Target, a DUF1330 domain-containing protein from Alphaproteobacteria: MPKGYIIGHLNIQNMEAFRVGYASKVGDLVSEVGGKFLVRGGNVAYREGDKADLDVVAEFPDIGTAEAFLASDSYKAIEPARKENTTGLFKLVEGV

Starting nanobody binder, numbered sequentially along the chain: QVQLQESGGGLVQPGGSLRLSCAASGSISSTSFMGWYRQAPGKQREPVAISDLLGKTNYAEPVKGRFTISRDNAQNKVYLQMNSLKPEDTAVYYCWLFDFWTMEESWGQGTQVTVSS

Predicted complex (target, then binder):
């Protein structure tokens, strides 16, 4: 089964609100459904285009699992802290 | 485990300047943000200035134009140059490090800055 990937390139507008309300909580939720982070704030060795404060890649067993995660009550509870305190790109992408 | 050590606090007259320094030791990942928070008597601790590894900076509104954060990634140090100090800048200033991979915070013991005649 192709994996599902949440890919984010975020600019953080309110670090404290984002960190406490979202970033500190999302890792456990991802793990509970069999996902894992592959990239989470790592050093950028090369860049073209716009900057981002935080780059993330979370891998899920398949895209259906990732879709269910994003629709889950647990994720929806913390989602406002991300949406309200960051700008940038956030997408779900199927792998090869 | 990261350990943070601040220095450079003290007593200064209004309009004066101070430079705070913070050295980080231990296992410091490429996913870490560093910065400065402060806490005035009877108030909540608040962010002052934050710098990421790429040098992007964020300042609290009351200090914009007066404070400058800088970071030495090779030595794992962060500095806060504080100019045009006002009595309302009086607080304990804390060095802060946050690791996005581990979701862990580290705090220094704090250094007192007092702006008074």

All structures and effects on binding were computed predictions, not measurements.

## Variant 1

The binder received Ser30→His, Lys56→Thr and Trp101→Tyr. Ser30 had grazed target Gly41 to Asn43, Lys56 had formed a salt bridge with target Asp53, and Trp101 had rested against target Leu38 to Arg40. Predicted affinity fell relative to the starting design. The variant could not be placed reliably, so the missing Lys56 charge was only a possible cause.

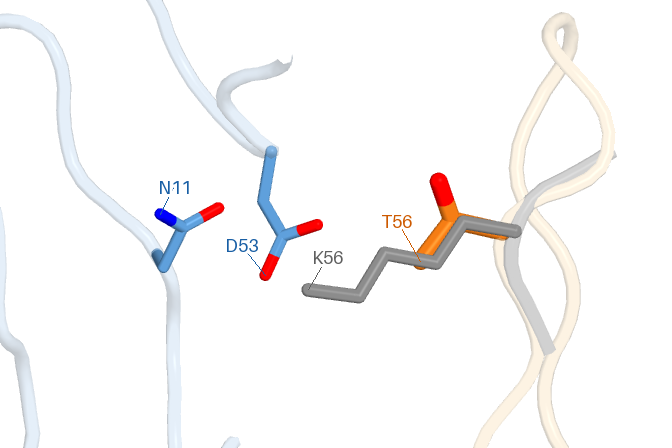
Lys56→Thr near target Asn11 and Asp53, with the variant overlaid on the earlier pose (old side chain gray, new orange, target residues blue). Only one of the repeated predictions is pictured each time, with dashes for its possible hydrogen bonds; only those that persist from model to model count as bonds in the text.

## Variant 2

Phe33→Gln and Asn58→Ser replaced a ring lying against target Met15 and an amide skimming target Ile12. Predicted affinity went down. No dependable pose emerged, but polar glutamine may have been a poor partner for the hydrophobic methionine.

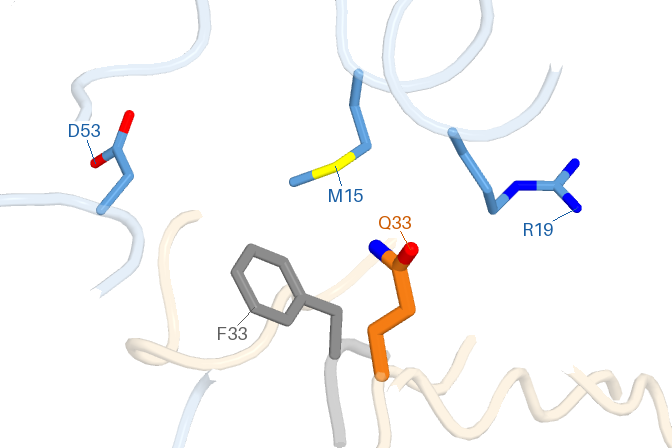
Phe33→Gln with target Met15, Arg19 and Asp53.

## Variant 3

Trp96→Tyr and Glu105→Tyr changed two CDR3 partners of target Arg19, one pressed against it and one pairing with its charge. Together they were predicted to weaken binding greatly. The pose was uncertain, though a smaller ring and a lost negative charge plausibly left the arginine poorly held.

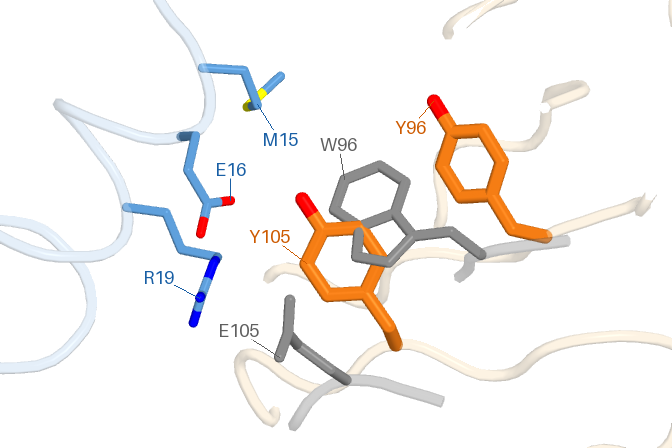
Trp96→Tyr and Glu105→Tyr with target Met15, Glu16 and Arg19.

## Variant 4

Phe33→Tyr and Trp101→Pro altered the rings contacting target Met15 and target Leu38 to Arg40, respectively. The modelled binder gripped far more tightly than the starting design, and both replacements were kept.

Tyr33 stayed against Met15, while Pro101 sat on target Gly41. Binder Thr31 shifted from Gly41 to target Gly42 and Asn43, and binder Tyr37 gained a hydrogen bond to target Arg19. Compact proline may have fitted the glycine loop better, though neither replacement was tested alone.

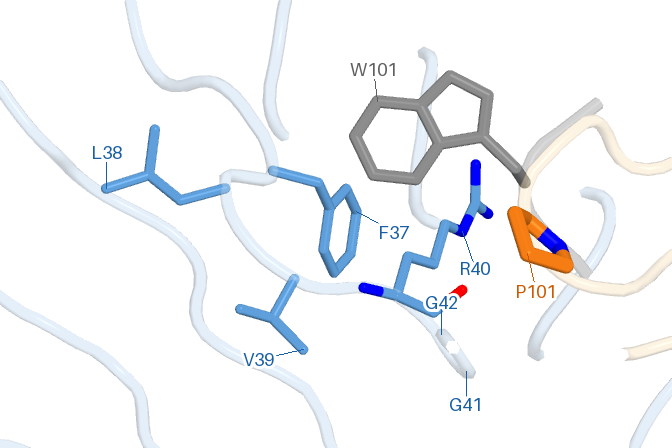
Trp101→Pro with target Phe37 through Gly42.

## Variant 5

In CDR2, Leu54→Asp came with Asn58→Gln. Leu54 had hardly reached target Arg47, and Asn58 had hydrogen-bonded to the backbone of target Met15. The prediction was improved binding, and both were carried forward.

Asp54 formed a salt bridge with target Lys51. Gln58 bonded to the backbones of target Ile12 and Met15, although binder Lys56 lost its bond to Ile12. Charge pairing and the longer amide's reach could each have helped.

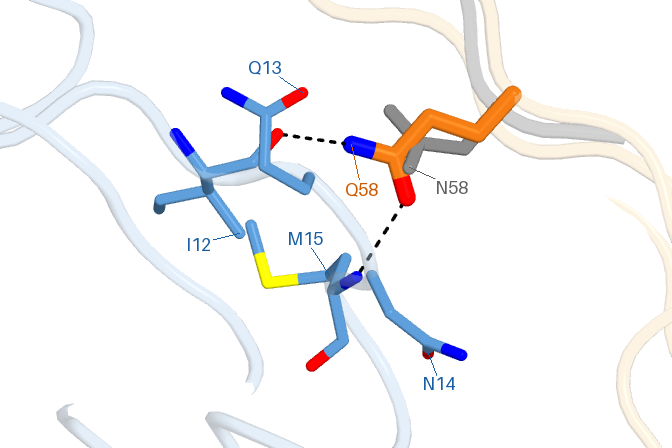
Asn58→Gln with target Ile12 through Met15.

## Variant 6

This variant combined Thr31→Arg, Phe98→Met and Phe100→Tyr. On the target, Thr31 had touched Gly42 and Asn43, Phe98 had touched Arg19, and Phe100 had nestled among Met15, Phe18, Ala23 and Leu54. Predicted affinity fell sharply against the best design so far.

Arg31 and Met98 retained their predecessors' partners, but Tyr100 lost Met15 and Phe18. Its hydroxyl may have been unwelcome in that hydrophobic pocket.

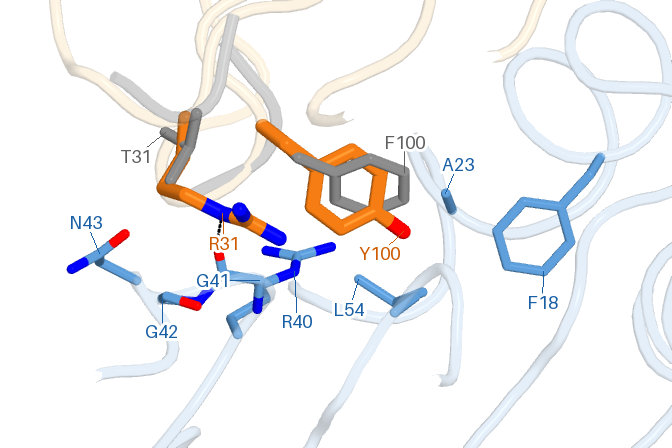
Phe100→Tyr and Thr31→Arg with target Phe18, Ala23, Arg40 through Asn43 and Leu54.

## Variant 7

The replacements were Asp52→Asn, Thr57→Ala and Glu104→Arg. Asp52 had sat near the like charge of target Asp53, while the others had no lasting target contact. Predicted affinity went up, and all three were kept.

Asn52 only brushed Asp53, whose backbone gained a hydrogen bond from binder Tyr33. Ala57 and Arg104 found no steady partner, making relief of repulsion the likeliest explanation, though it was not isolated.

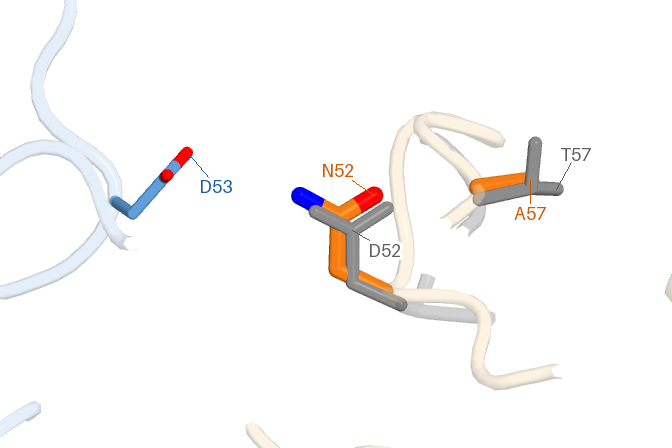
Asp52→Asn and Thr57→Ala with target Asp53.

## Variant 8

Gln58→Leu and Phe100→Leu replaced the amide bonded to the target's Ile12 and Met15 backbones and the ring in its hydrophobic pocket. The pair was predicted to weaken binding severely. Leu58 could not make those bonds, and Leu100 held only target Leu54, so either loss could have been responsible.

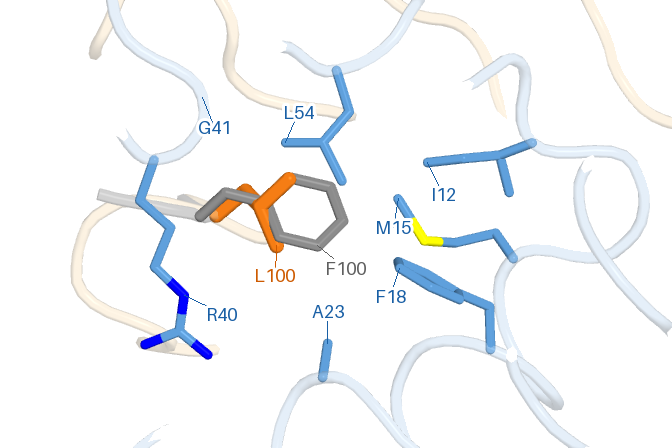
Phe100→Leu with target Ile12, Met15, Phe18, Ala23 and Leu54.

## Variant 9

Tyr33→Arg accompanied Phe100→Trp. Tyr33 had contacted target Met15 and the Asp53 backbone, and Phe100 had filled the pocket. The modelled binder gripped more loosely than the best design so far.

Arg33 kept Met15 but lost the backbone bond. Trp100 preserved the pocket contacts and added target Gly41, perhaps explaining why the setback was moderate.

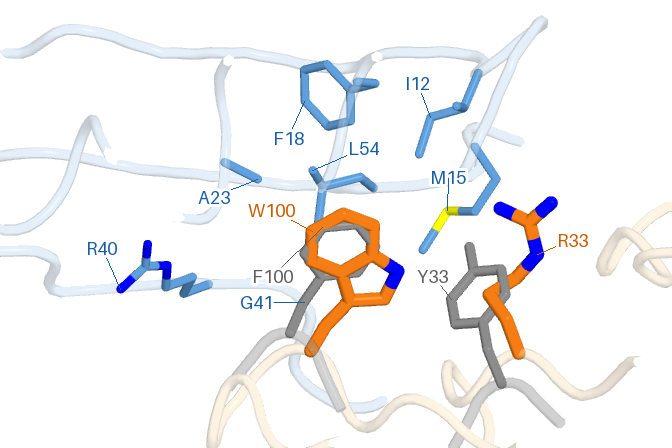
Phe100→Trp and Tyr33→Arg with target Ile12, Met15, Phe18, Gly41 and Leu54.

## Variant 10

Thr31→Ser removed a methyl group from a CDR1 residue lying against target Gly42 and Asn43. The computed result was improved binding, and Ser31 was kept.

Ser31 hydrogen-bonded to the backbone of target Gly41. Binder Trp96 and Phe98 reached target Met15, and binder Phe100 gained a backbone bond to target Arg40. The smaller residue probably let the interface reseat, outweighing losses such as binder Tyr33's bond to target Asp53.

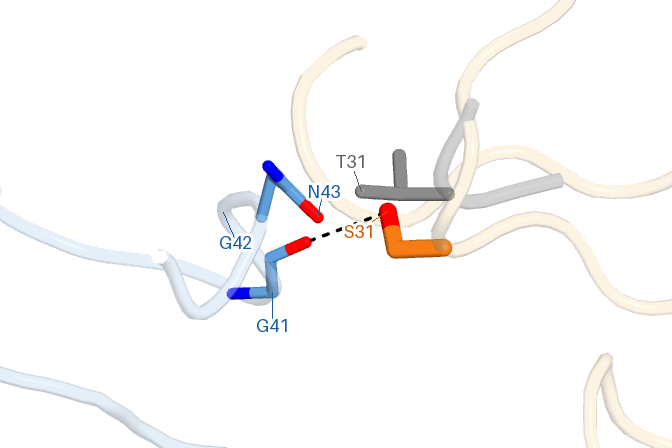
Thr31→Ser with target Gly41, Gly42 and Asn43.

## Variant 11

Lys56→Tyr and Phe100→Ile replaced the salt-bridge partner of target Asp53 and the pocket's ring. Relative to the best design so far, predicted affinity fell steeply. No trustworthy pose was available to explain it, though losing the charge and the ring could both have mattered.

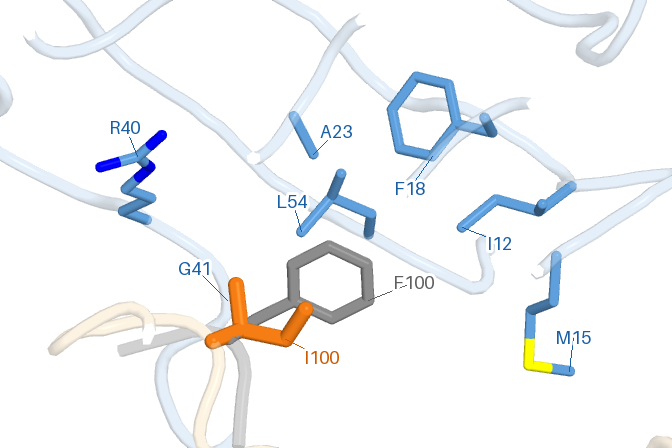
Phe100→Ile with target Ile12, Met15, Phe18 and Leu54.

## Variant 12

Phe100→Leu was made alone. The ring had touched target Ile12, Met15, Phe18 and Leu54. Predicted affinity went down by a wide margin.

Leu100 reached only target Gly41 and Leu54, and the backbone bond to target Arg40 disappeared. Hydrophobicity alone was apparently insufficient: the pocket seemed to need the breadth of an aromatic ring.

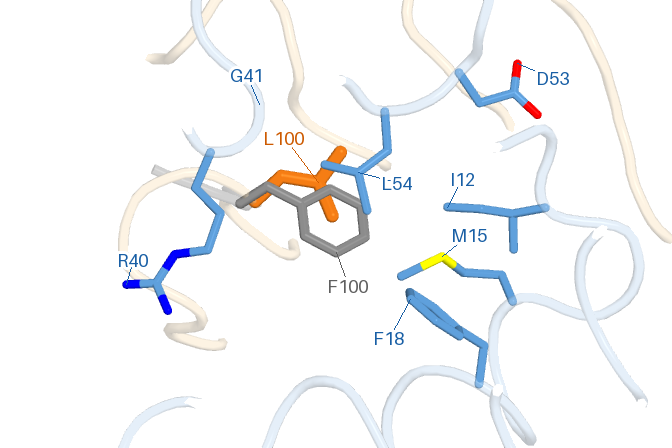
Phe100→Leu with target Ile12, Met15, Phe18, Arg40, Gly41 and Leu54.

## Variant 13

Gln58→Met and Phe100→Val again changed the amide bonded to the target's backbone and the ring in its pocket. They were predicted to weaken binding greatly. Met58 leaned on target Met15 without hydrogen bonds, and Val100 merely skimmed target Arg40, Gly41 and Leu54, probably being too short to fill the pocket.

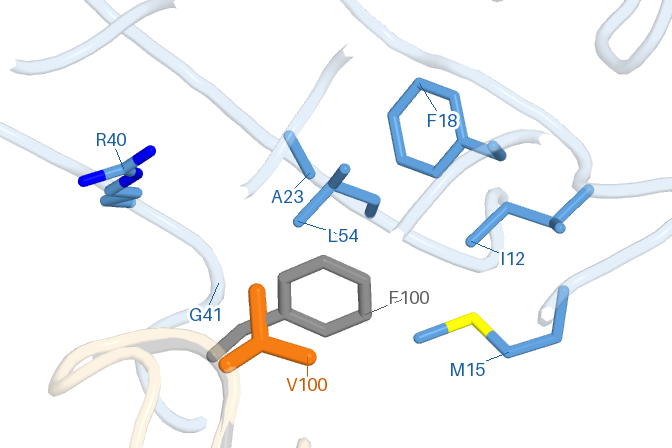
Phe100→Val with target Ile12, Met15, Phe18, Arg40, Gly41 and Leu54.

## Variant 14

Pro101→Leu replaced a residue that had rested on target Gly41 and made a backbone bond to target Arg40. The modelled grip was looser than that of the best design so far. Leu101 made only glancing contact with target Arg40 to Gly42, suggesting that proline's compact, rigid ring had held CDR3 against this stretch.

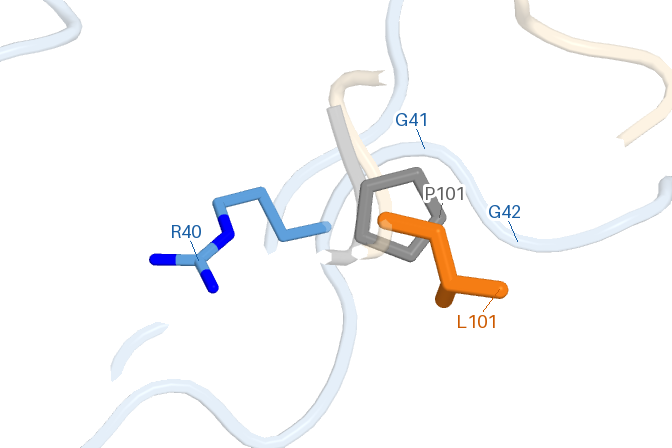
Pro101→Leu with target Arg40, Gly41 and Gly42.

## Variant 15

Asp54→Asn and Glu105→Ala neutralized the binder's salt-bridge partners for target Lys51 and Arg19. The prediction was much poorer binding. Asn54 hydrogen-bonded to target Asp53 instead, and Ala105 had no stable partner. New hydrogen bonds apparently could not make up for the lost charge pairs, whose separate shares remained unknown.

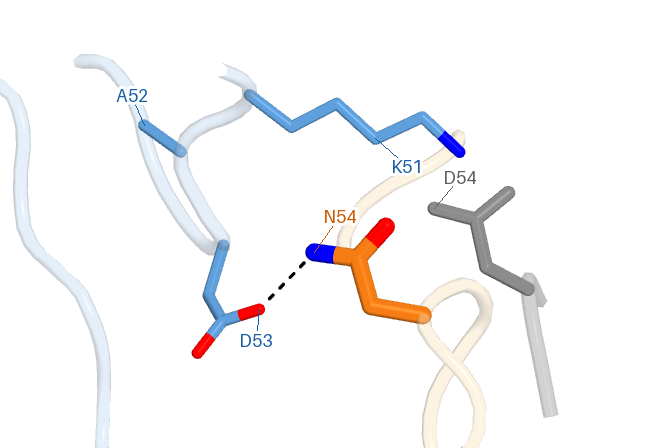
Asp54→Asn with target Lys51, Ala52 and Asp53.

## Variant 16

Ser30→Arg lengthened a residue that had scarcely met target Asn43. Predicted affinity fell below that of the best design so far. Arg30 lay against Asn43, but binder Phe100 lost its backbone bond to target Arg40, so bulk at the edge may have shifted CDR3.

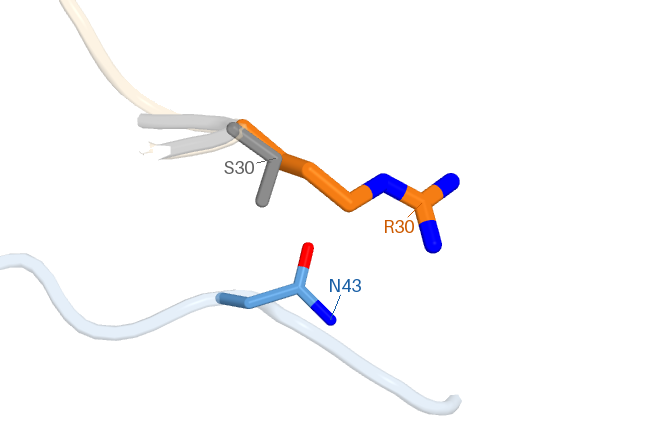
Ser30→Arg with target Asn43.

## Variant 17

Ile50→Met and Trp96→Asp changed two residues touching target Met15, with Trp96 also covering target Arg19. Predicted affinity went down sharply.

Met50 kept Met15, whereas Asp96 made no lasting contact, even with the oppositely charged Arg19. The CDR3 backbone bonds to target Arg40 also vanished. Losing tryptophan's broad surface was the more likely cause, although it was not tested alone.

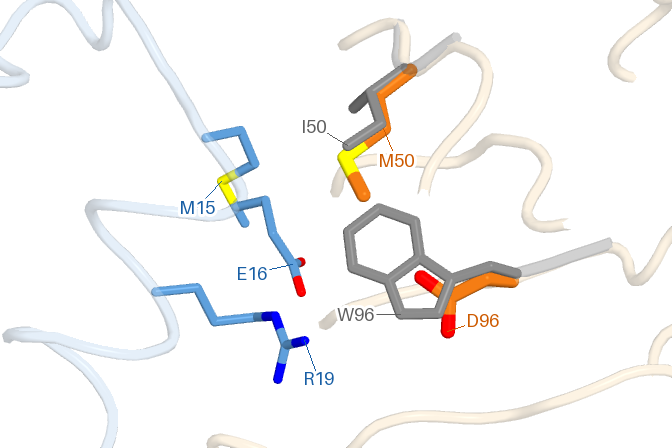
Ile50→Met and Trp96→Asp with target Met15, Glu16 and Arg19.

## Variant 18

Gln58→Glu came with Met103→Gln. Gln58 had bonded to the target's Ile12 and Met15 backbones, and Met103 had lain against target Ala23 and Arg40. The pair was predicted to weaken binding.

Glu58 lost the Ile12 bond, probably because a carboxylate cannot donate a hydrogen. Gln103 kept its neighbors and bonded to the backbone of target Ser24, but binder Phe100 lost its Ile12 contact and Arg40 bond.

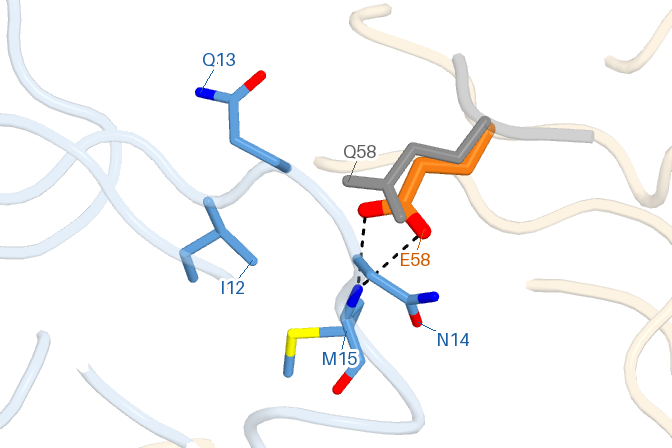
Gln58→Glu with target Ile12 through Met15.

## What the predictions favored

The best design overall came from variant 10 and was predicted to bind far better than the start. It carried Thr31→Ser, Phe33→Tyr, Asp52→Asn, Leu54→Asp, Thr57→Ala, Asn58→Gln, Trp101→Pro and Glu104→Arg.

Final sequence: QVQLQESGGGLVQPGGSLRLSCAASGSISSSSYMGWYRQAPGKQREPVAISNLDGKAQYAEPVKGRFTISRDNAQNKVYLQMNSLKPEDTAVYYCWLFDFPTMRESWGQGTQVTVSS

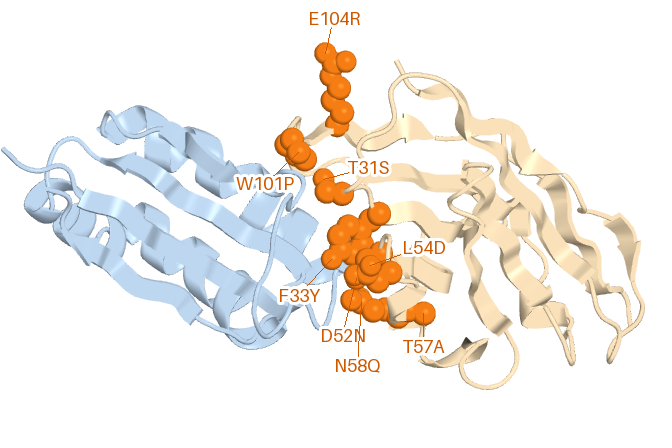
The final complex, with the target pale blue, the binder pale orange and side chains that differ from the start as orange spheres.

The predictions favored a hydrophobic center, with binder Phe100 among target Ile12, Met15, Phe18 and Leu54. Binder Tyr33, Ile50, Trp96 and Phe98 surrounded Met15, the last two also covering target Arg19. Along the target's glycine loop, compact Ser31 and Pro101 were preferred in the binder, each supported by a single replacement.

Around this center, the favored design matched charges: binder Asp54 to target Lys51, Lys56 to target Asp53, and Glu105 to target Arg19. It also had a neutral residue at binder position 52 and an amide at 58 reaching the target's backbone. These preferences rested on combined replacements and were less certain.

The predictions argued against aliphatic residues at binder position 100, and no variant with a different ring there improved either. They also disfavored bulk at positions 30 and 101, and variants that gave up Trp96, the Gln58 amide or the salt bridges.